The target is Elastase-1: MAESRIVNEPRSKNPLVKAIRELLEHRALWLYLLTDEAAKAGADPAAFAPAAVKRCGLFQGAELVAKGGGTNSLKSLKKGLFGKPAQMVFEMDVKDVQDDRFELEFHYCPLVKAWQKQGCTDEEISNLCDWAMCGDRGIGEAYGCDLDLPKTIARGDDVCHLIYHR

The starting design is a 71-residue minibinder: MLSLLLLVLKRSARNKKLIEIYKEALIEMYKDDDDDDDDDDDEYKFVLNIIESALDSKDDDDAVAVLDAAQ

Modelled complex:
């Protein structure tokens, strides 16, 4: 039975890539468990999850900026967070890297895989992805940049398409 | 992502067979990089040096110390 429109299958079988994906899956699992249990307890996860995840992204972004020498260049973001291991884990295609524009695509998302393993519906996965991407928005903000997401795997698109810009 | 890579290695510190598998996996990860990006090369050398130091250690406690110090 084909009950989902989400396509998210990894191509790489590299054991180090697999091990890193497992750590990311564990992180994604906690986002789901906490938001799901909050909903069962009568809270609305949309009221708090975006803010919490964005705060995490702001912490990450501040550390990345500092390690890069304090620059707000998106070349530094690419170096610090989107190097070869990240490219293999998410099966990325880096399209453009400038000081003020950084464009890439992901062909696989281990976060979505973790939610698929939990039996989440397409709607649940779409909501979880929207909340998780607030982290990437927080990272962008640390570099003085906005993030556009014209496509996501969680919405059923063939890729996640990310555009950092200012 | 480097921090997650180092965490994988740290969690595996007492298993030299697994660290050897990860060494080969790291080499394969960077093997076909036609990119002239010096940043990937520096990261590769850094991680490879840590792995080789852990593999050259005399016992599991020394391997753990090498991987702990890498943070």
């Amino acid at each position: 039975m084909a009950e989902s429109r989400i396509v998210n299958e990894p191509r790489s079988k590299n054991p180090l890539v697999k091990a890193i994906r497992e750590l990311l899956e564990h992180r994604a699992l906690w986002l789901y468990l906490l938001t799901d249990e909050a909903a069962k307890a009568g809270a609305d996860p949309a009221a708090f999850a975006p803010a919490a995840v964005k705060r995490c992204g702001l912490f990450q972004g501040a550390e990345l900026v500092a390690k890069g020498g304090g620059t707000n260049s998106l070349k530094s973001l690419k170096k610090g967070l989107f190097g070869k291991p990240a490219q293999m884990v998410f099966e990325m295609d880096v399209k453009d890297v400038q000081d003020d524009r950084f464009e890439l695509e992901f062909h696989y998302c281990p976060l979505v895989k973790a939610w698929q393993k939990q039996g989440c519906t397409d709607e649940e996965i779409s909501n979880l992805c929207d909340w998780a991407m607030c982290g990437d928005r927080g990272i962008g903000e640390a570099y003085g940049c906005d993030l556009d997401l014209p496509k996501t795997i969680a919405r059923g698109d063939d890729v996640c398409h990310l555009i950092y810009h200012r | 992502m480097l921090s997650l890579l180092l965490l994988v290695l740290k969690r595996s510190a007492r298993n030299k067979k697994l660290i050897e598998i990860y060494k080969e996996a790291l080499i394969e990860m960077y093997k076909d990089d036609d990119d002239d990006d010096d940043d990937d090369d520096d990261e590769y050398k850094f991680v490879l040096n840590i792995i080789e130091s852990a593999l050259d250690s005399k016992d599991d406690d020394d391997a753990v110390a090498v991987l702990d110090a890498a943070q």

The site is largely helical. Binder helices 1 and 2 cover a hydrophobic patch formed by target Pro15, Leu16, Ala19, Ile20, Leu23 and Leu24. Binder Met1 and Met29 reach target Pro85, while an acidic stretch meets target Lys78 and Lys79.

All structures and binding outcomes here come from computation, not measurement. Each step mutates the parent sequence, meaning the best binder so far.

What happens with Leu5 to Met in helix 1, plus Leu26 to Phe and Tyr30 to Leu in helix 2? The set is predicted to weaken binding. Met5 and Phe26 keep the same partners, but Leu30 loses the tyrosine's contact with target Lys84, which binder Tyr44 picks up. The salt bridge from binder Asp37 to target Lys78 also disappears.

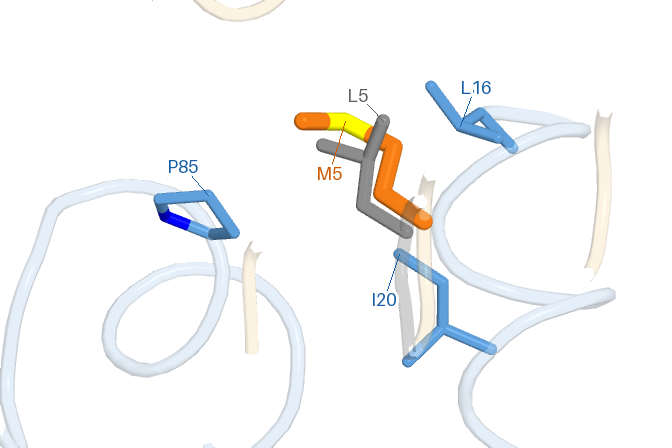
Leu5 to Met, with the old side chain gray, the new one orange, and target Leu16, Ile20 and Pro85 blue. In every panel, a dashed line is a polar contact in that particular model; a bond that most other predictions lack is treated as absent in the text.

How about Leu7 to Thr in helix 1, with Ile19 to Leu and Ala25 to Ser in helix 2? This variant outperforms in silico and becomes the parent sequence. Thr7 still touches target Leu23, and position 19 stays off the interface. Ser25 keeps the backbone hydrogen bond to target Asn14 but leaves target Pro15. These contacts do not explain the gain.

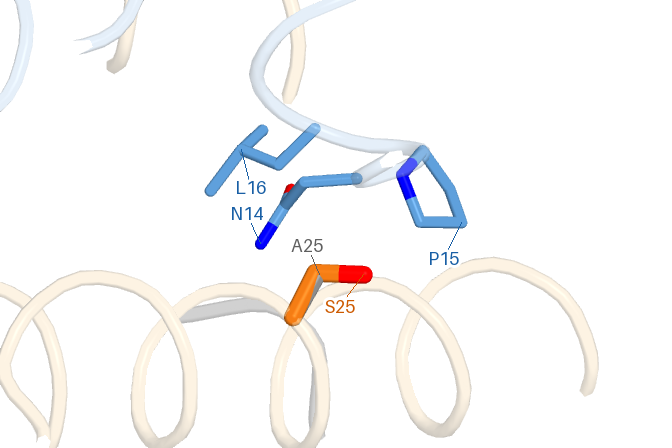
Ala25 to Ser beside target Asn14, Pro15 and Leu16.

What does Leu26 to Arg do alone? The modelled interaction gets much weaker, and the binder can no longer be placed reliably. Leu26 rests against target Leu16, so the likely problem is a charge pushed into a hydrophobic contact.

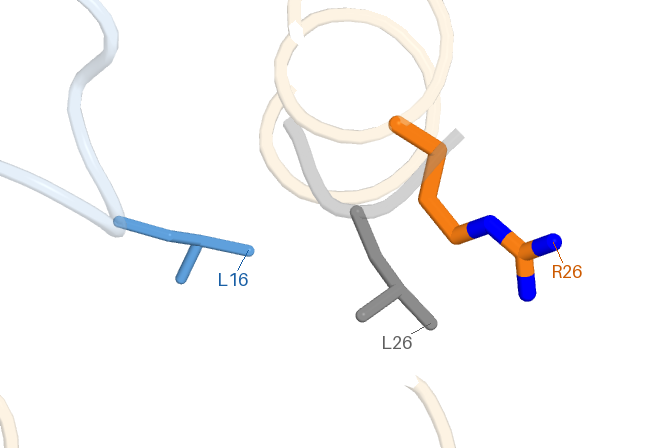
Leu26 to Arg beside target Leu16.

What follows from Ser25 to Met, Tyr30 to Gln and, in helix 3, Asp39 to Glu? The trio is computed to be highly unfavorable. The original residues meet target Asn14, Leu16, Lys84 and Lys79, but the variant has no dependable binding mode to compare. Crowding at position 25 is one possibility.

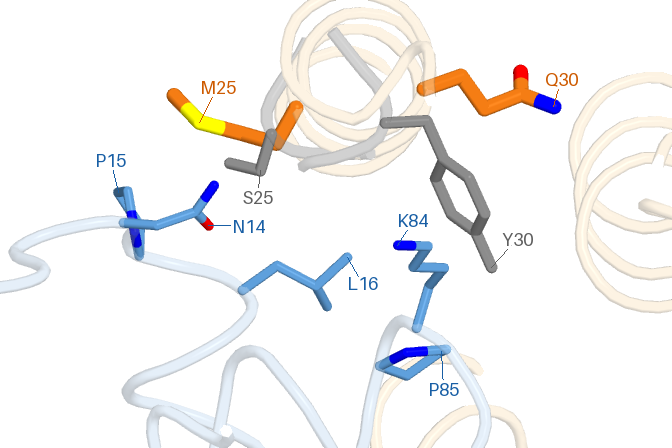
Ser25 to Met and Tyr30 to Gln, with target Asn14, Leu16 and Lys84.

How do Asp39 to Val and Glu43 to Ile in helix 3 fare with Leu67 to Val in helix 4? Predicted binding is about the same, so the parent sequence stays. Val39 lies against target Lys79 without the former salt bridge, Ile43 loses target Pro85, and position 67 remains off the interface.

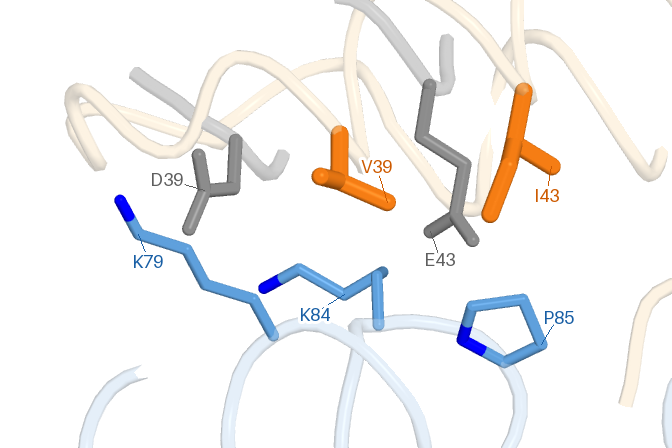
Asp39 to Val and Glu43 to Ile, with target Lys79, Lys84 and Pro85.

What is the effect of Tyr22 to Leu in helix 2? It underperforms in silico. The tyrosine spans target Pro15, Leu16 and Ala19, whereas leucine reaches only Leu16. The broad ring probably supplies coverage that a smaller hydrophobic side chain cannot.

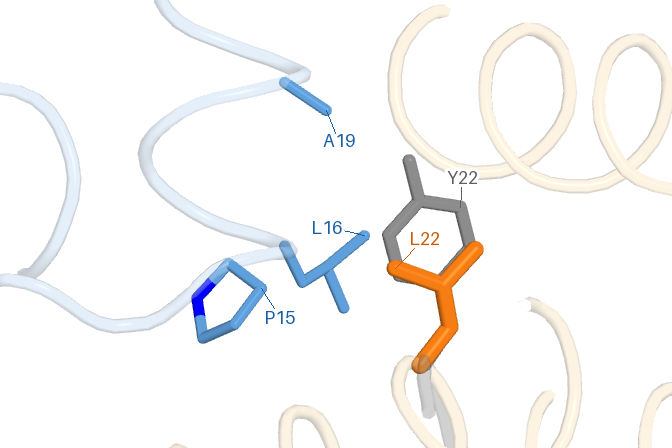
Tyr22 to Leu beside target Pro15, Leu16 and Ala19.

What if Ile21 to Val in helix 2 joins Tyr30 to Glu and Glu43 to Gly? This is predicted to weaken binding greatly. Val21 still meets target Pro15, but positions 30 and 43 let go of target Lys84 and Pro85. Glutamate forms no steady pair with the lysine, and glycine may also loosen helix 3.

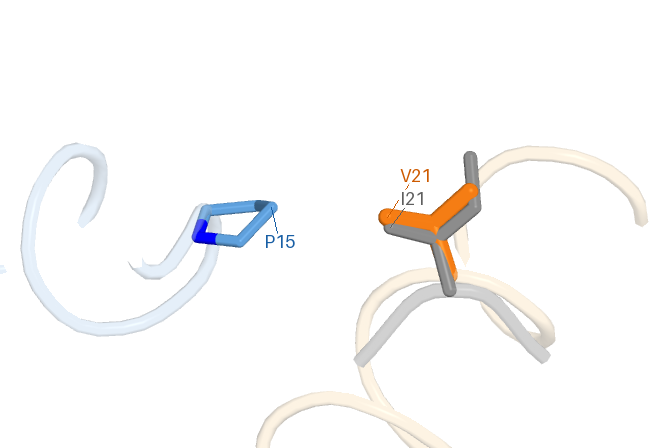
Ile21 to Val beside target Pro15.

Where do Met1 to Phe at the N-terminus, Tyr30 to Phe and Asp56 to Glu in helix 3 lead? The modelled interaction gets far weaker. Phe1 adds target Ile20, Leu24, Val89 and Phe90 to its partners, Phe30 adds target Pro85, and Glu56 has none. Binder Met29 loses target Met88. The cause is unclear, but wider contact evidently need not mean a better fit.

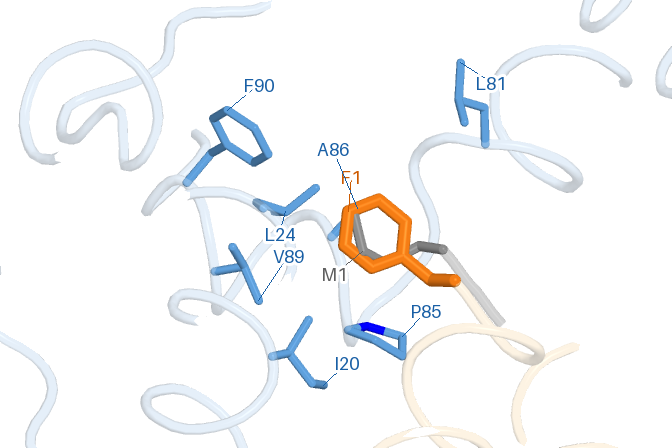
Met1 to Phe among target Ile20, Leu24, Pro85, Ala86, Val89 and Phe90.

What comes of Leu4 to Ile and Arg11 to Lys in helix 1, with Leu26 to Glu? The variant underperforms badly in silico, yielding no trustworthy placement. In the parent sequence, Leu4 covers target Ile20, Leu23 and Leu24, and Arg11 grazes target Leu23. A charge at position 26, facing target Leu16, is again a suspect, though it is not isolated here.

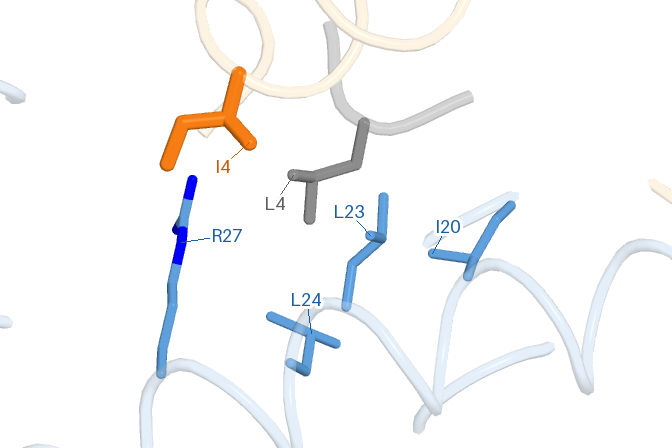
Leu4 to Ile, overlaid on the earlier design's pose, with target Ile20, Leu23, Leu24 and Arg27.

And Leu4 to Met, Arg11 to Trp and, in helix 2, Met29 to Phe? Together they are computed to be very unfavorable. Met4 keeps leucine's partners, and Trp11 settles against target Leu23. Phe29 trades target Leu16 for target Asn14 and Val17, so the rigid ring may fit less well than flexible methionine.

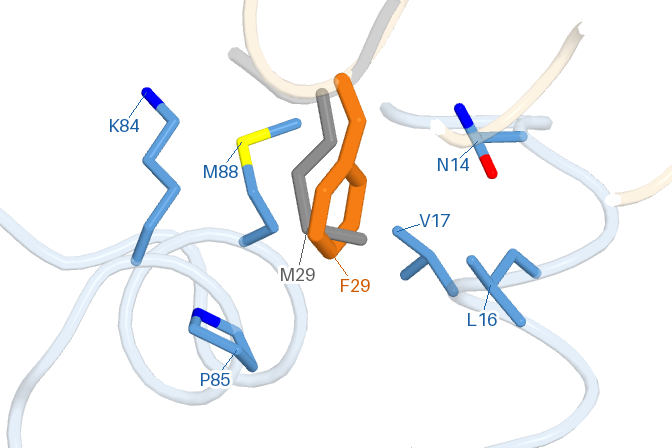
Met29 to Phe among target Asn14, Leu16, Val17, Pro85 and Met88.

How does Asp39 to Gln fare by itself? The modelled interaction is essentially unchanged, and the mutation is not kept. Glutamine gives up the salt bridge and only brushes target Lys79, suggesting that this ion pair adds little overall.

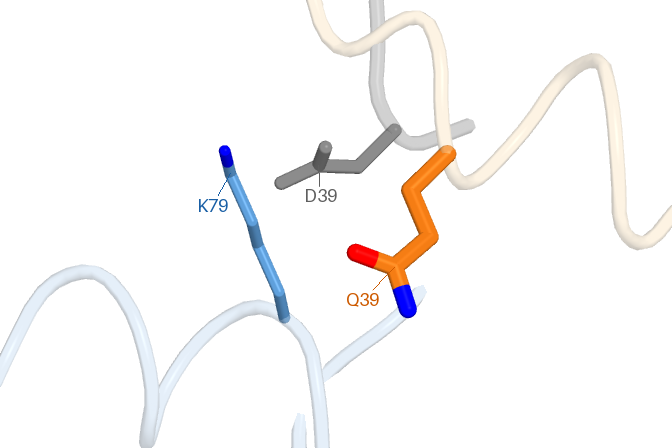
Asp39 to Gln beside target Lys79.

What about Leu4 to Glu, Ser25 to Gly and, in the acidic loop, Asp36 to Leu? This step is predicted to strengthen binding, and all three mutations enter the parent sequence. Glu4 leaves target Ile20 and Leu24, keeps target Leu23 and forms a salt bridge with target Arg27, plausibly suiting the patch's charged edge. Gly25 loses target Leu16 but retains the backbone hydrogen bond, which needs no side chain. Leu36 makes no lasting contact. No single mutation can take the credit.

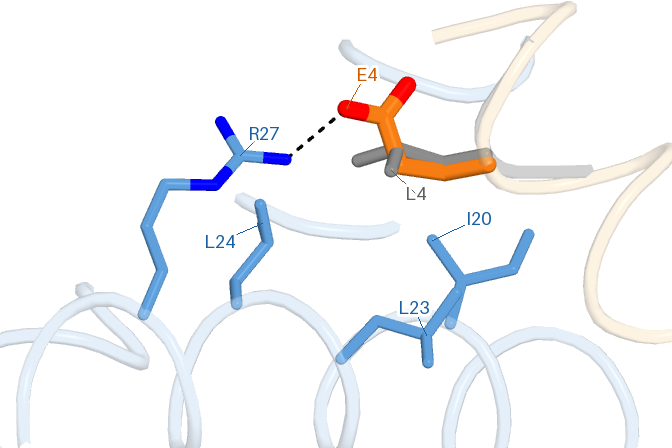
Leu4 to Glu beside target Ile20, Leu23, Leu24 and Arg27.

What does Glu28 to Met do in helix 2? Computed binding stays about level, and the parent sequence stands. Either side chain merely skims target Asn14, which probably leaves little to gain or lose.

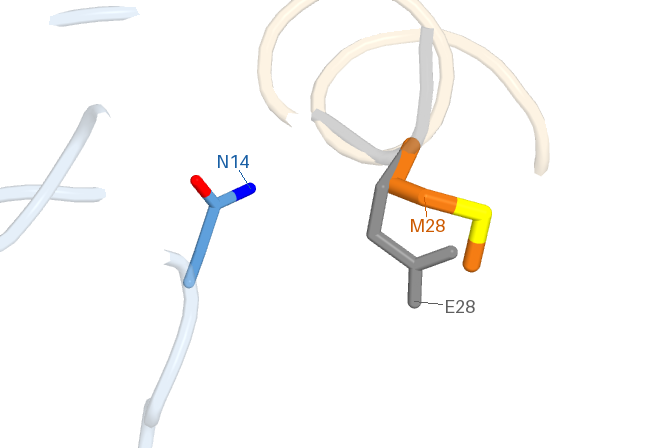
Glu28 to Met beside target Asn14.

What results from Glu4 to Thr, Gly25 to Leu and, in helix 3, Asp40 to Glu? The modelled interaction weakens sharply. Thr4 loses the salt bridge to target Arg27, although Glu40 gains one to target Lys78. Leu25 presses on target Asn14, Pro15 and Leu16 while binder Ile21 and Tyr22 lose that proline, suggesting that bulk here displaces its neighbours.

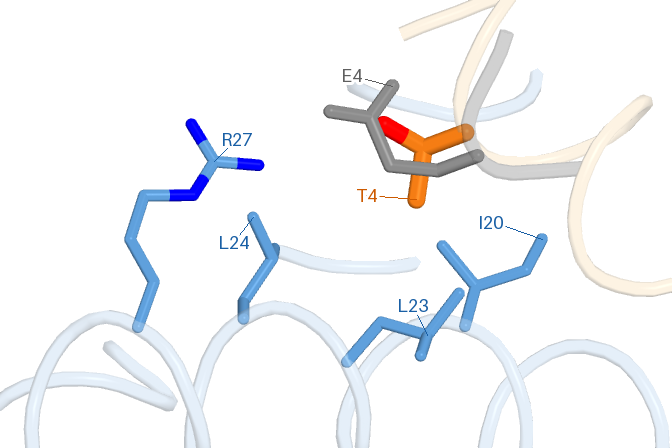
Glu4 to Thr beside target Ile20, Leu23, Leu24 and Arg27.

How do Met1 to Ile, Tyr30 to Phe and Asp40 to Gln perform? They are computed to be unfavorable. Ile1 keeps methionine's partners, Phe30 adds target Pro85, and Gln40 makes only glancing contacts around target Lys84. Nothing in these contacts clearly accounts for the decline.

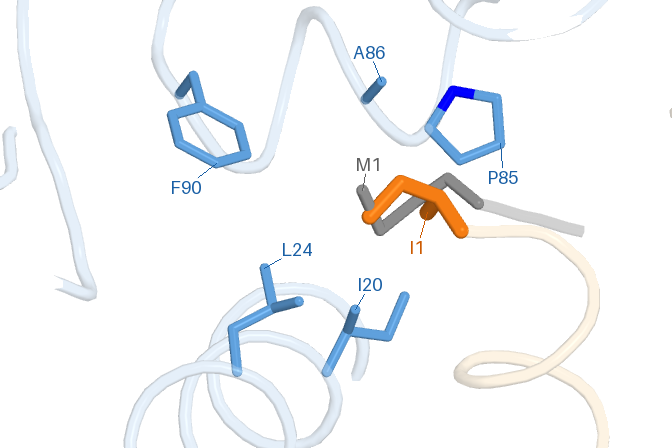
Met1 to Ile among target Ile20, Leu24, Pro85, Ala86 and Phe90.

What happens with Arg11 to Trp, Asp40 to Glu and the loop mutation Asp33 to Gln? The variant roughly ties in silico and is set aside. Trp11 leans on target Leu23, Glu40 pairs with target Lys78, and Gln33 replaces a salt bridge to target Lys84 with a hydrogen bond. These changes may cancel, or each may matter little.

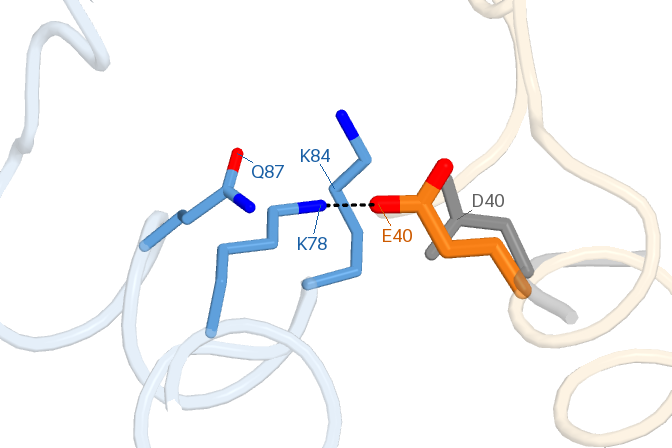
Asp40 to Glu beside target Lys78, Lys84 and Gln87.

What does Asp39 to Val do on its own? It is predicted to strengthen binding and is kept. Valine gives up the salt bridge but stays against target Lys79, probably along the lysine's hydrocarbon stem. Binder Tyr30 gains target Pro85, binder Leu36 meets target Lys84, and binder Asp37 pairs with target Lys78. Its earlier neutral showing involves two other mutations and a different parent sequence, either of which could mask a benefit.

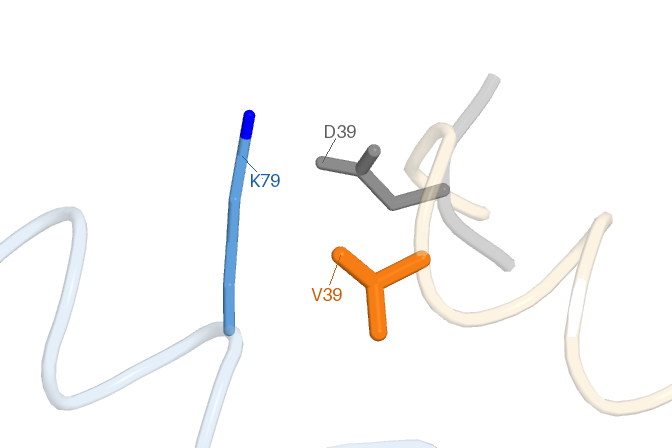
Asp39 to Val beside target Lys79.

This is the best design overall, and it far outperforms the start in silico: MLSELLTVLKRSARNKKLLEIYKEGLIEMYKDDDDLDDVDDDEYKFVLNIIESALDSKDDDDAVAVLDAAQ

It carries Leu4 to Glu, Leu7 to Thr, Ile19 to Leu, Ala25 to Gly, Asp36 to Leu and Asp39 to Val, and its interface is predicted with confidence.

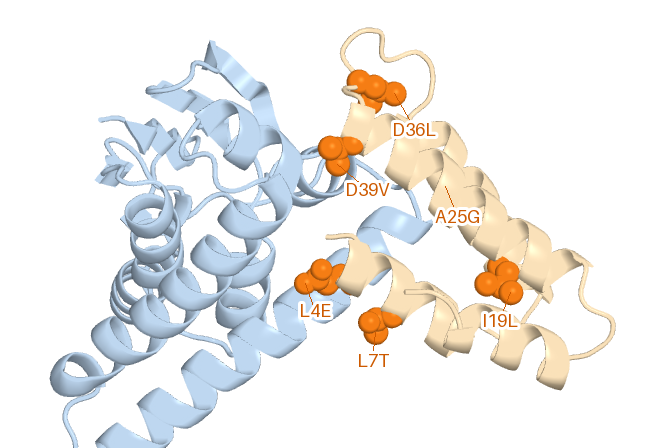
The final complex, with the target pale blue, the binder pale orange and side chains that differ from the start as orange spheres.

The predictions favor a hydrophobic core in which binder Met1, Leu5, Val8, Ile21, Tyr22, Leu26 and Met29 cover the target's surface from Pro15 to Leu24 and around Pro85. Single mutations support a broad aromatic ring at binder position 22 and an uncharged, hydrophobic residue at 26. Evidence from combined mutations, which is less certain, points to a small residue at 25 beside target Asn14, glutamate at 4 facing target Arg27, and tyrosine at 30 against target Lys84.

Along the target's Lys78, Lys79 and Lys84, the favored design mixes charge with packing, using aspartates at binder positions 33, 37 and 38 alongside Leu36 and Val39. The predictions argue against a charge at 26 or a smaller side chain at 22 and, more tentatively, against bulk at 25, phenylalanine at 1 or 29, and replacing Tyr30.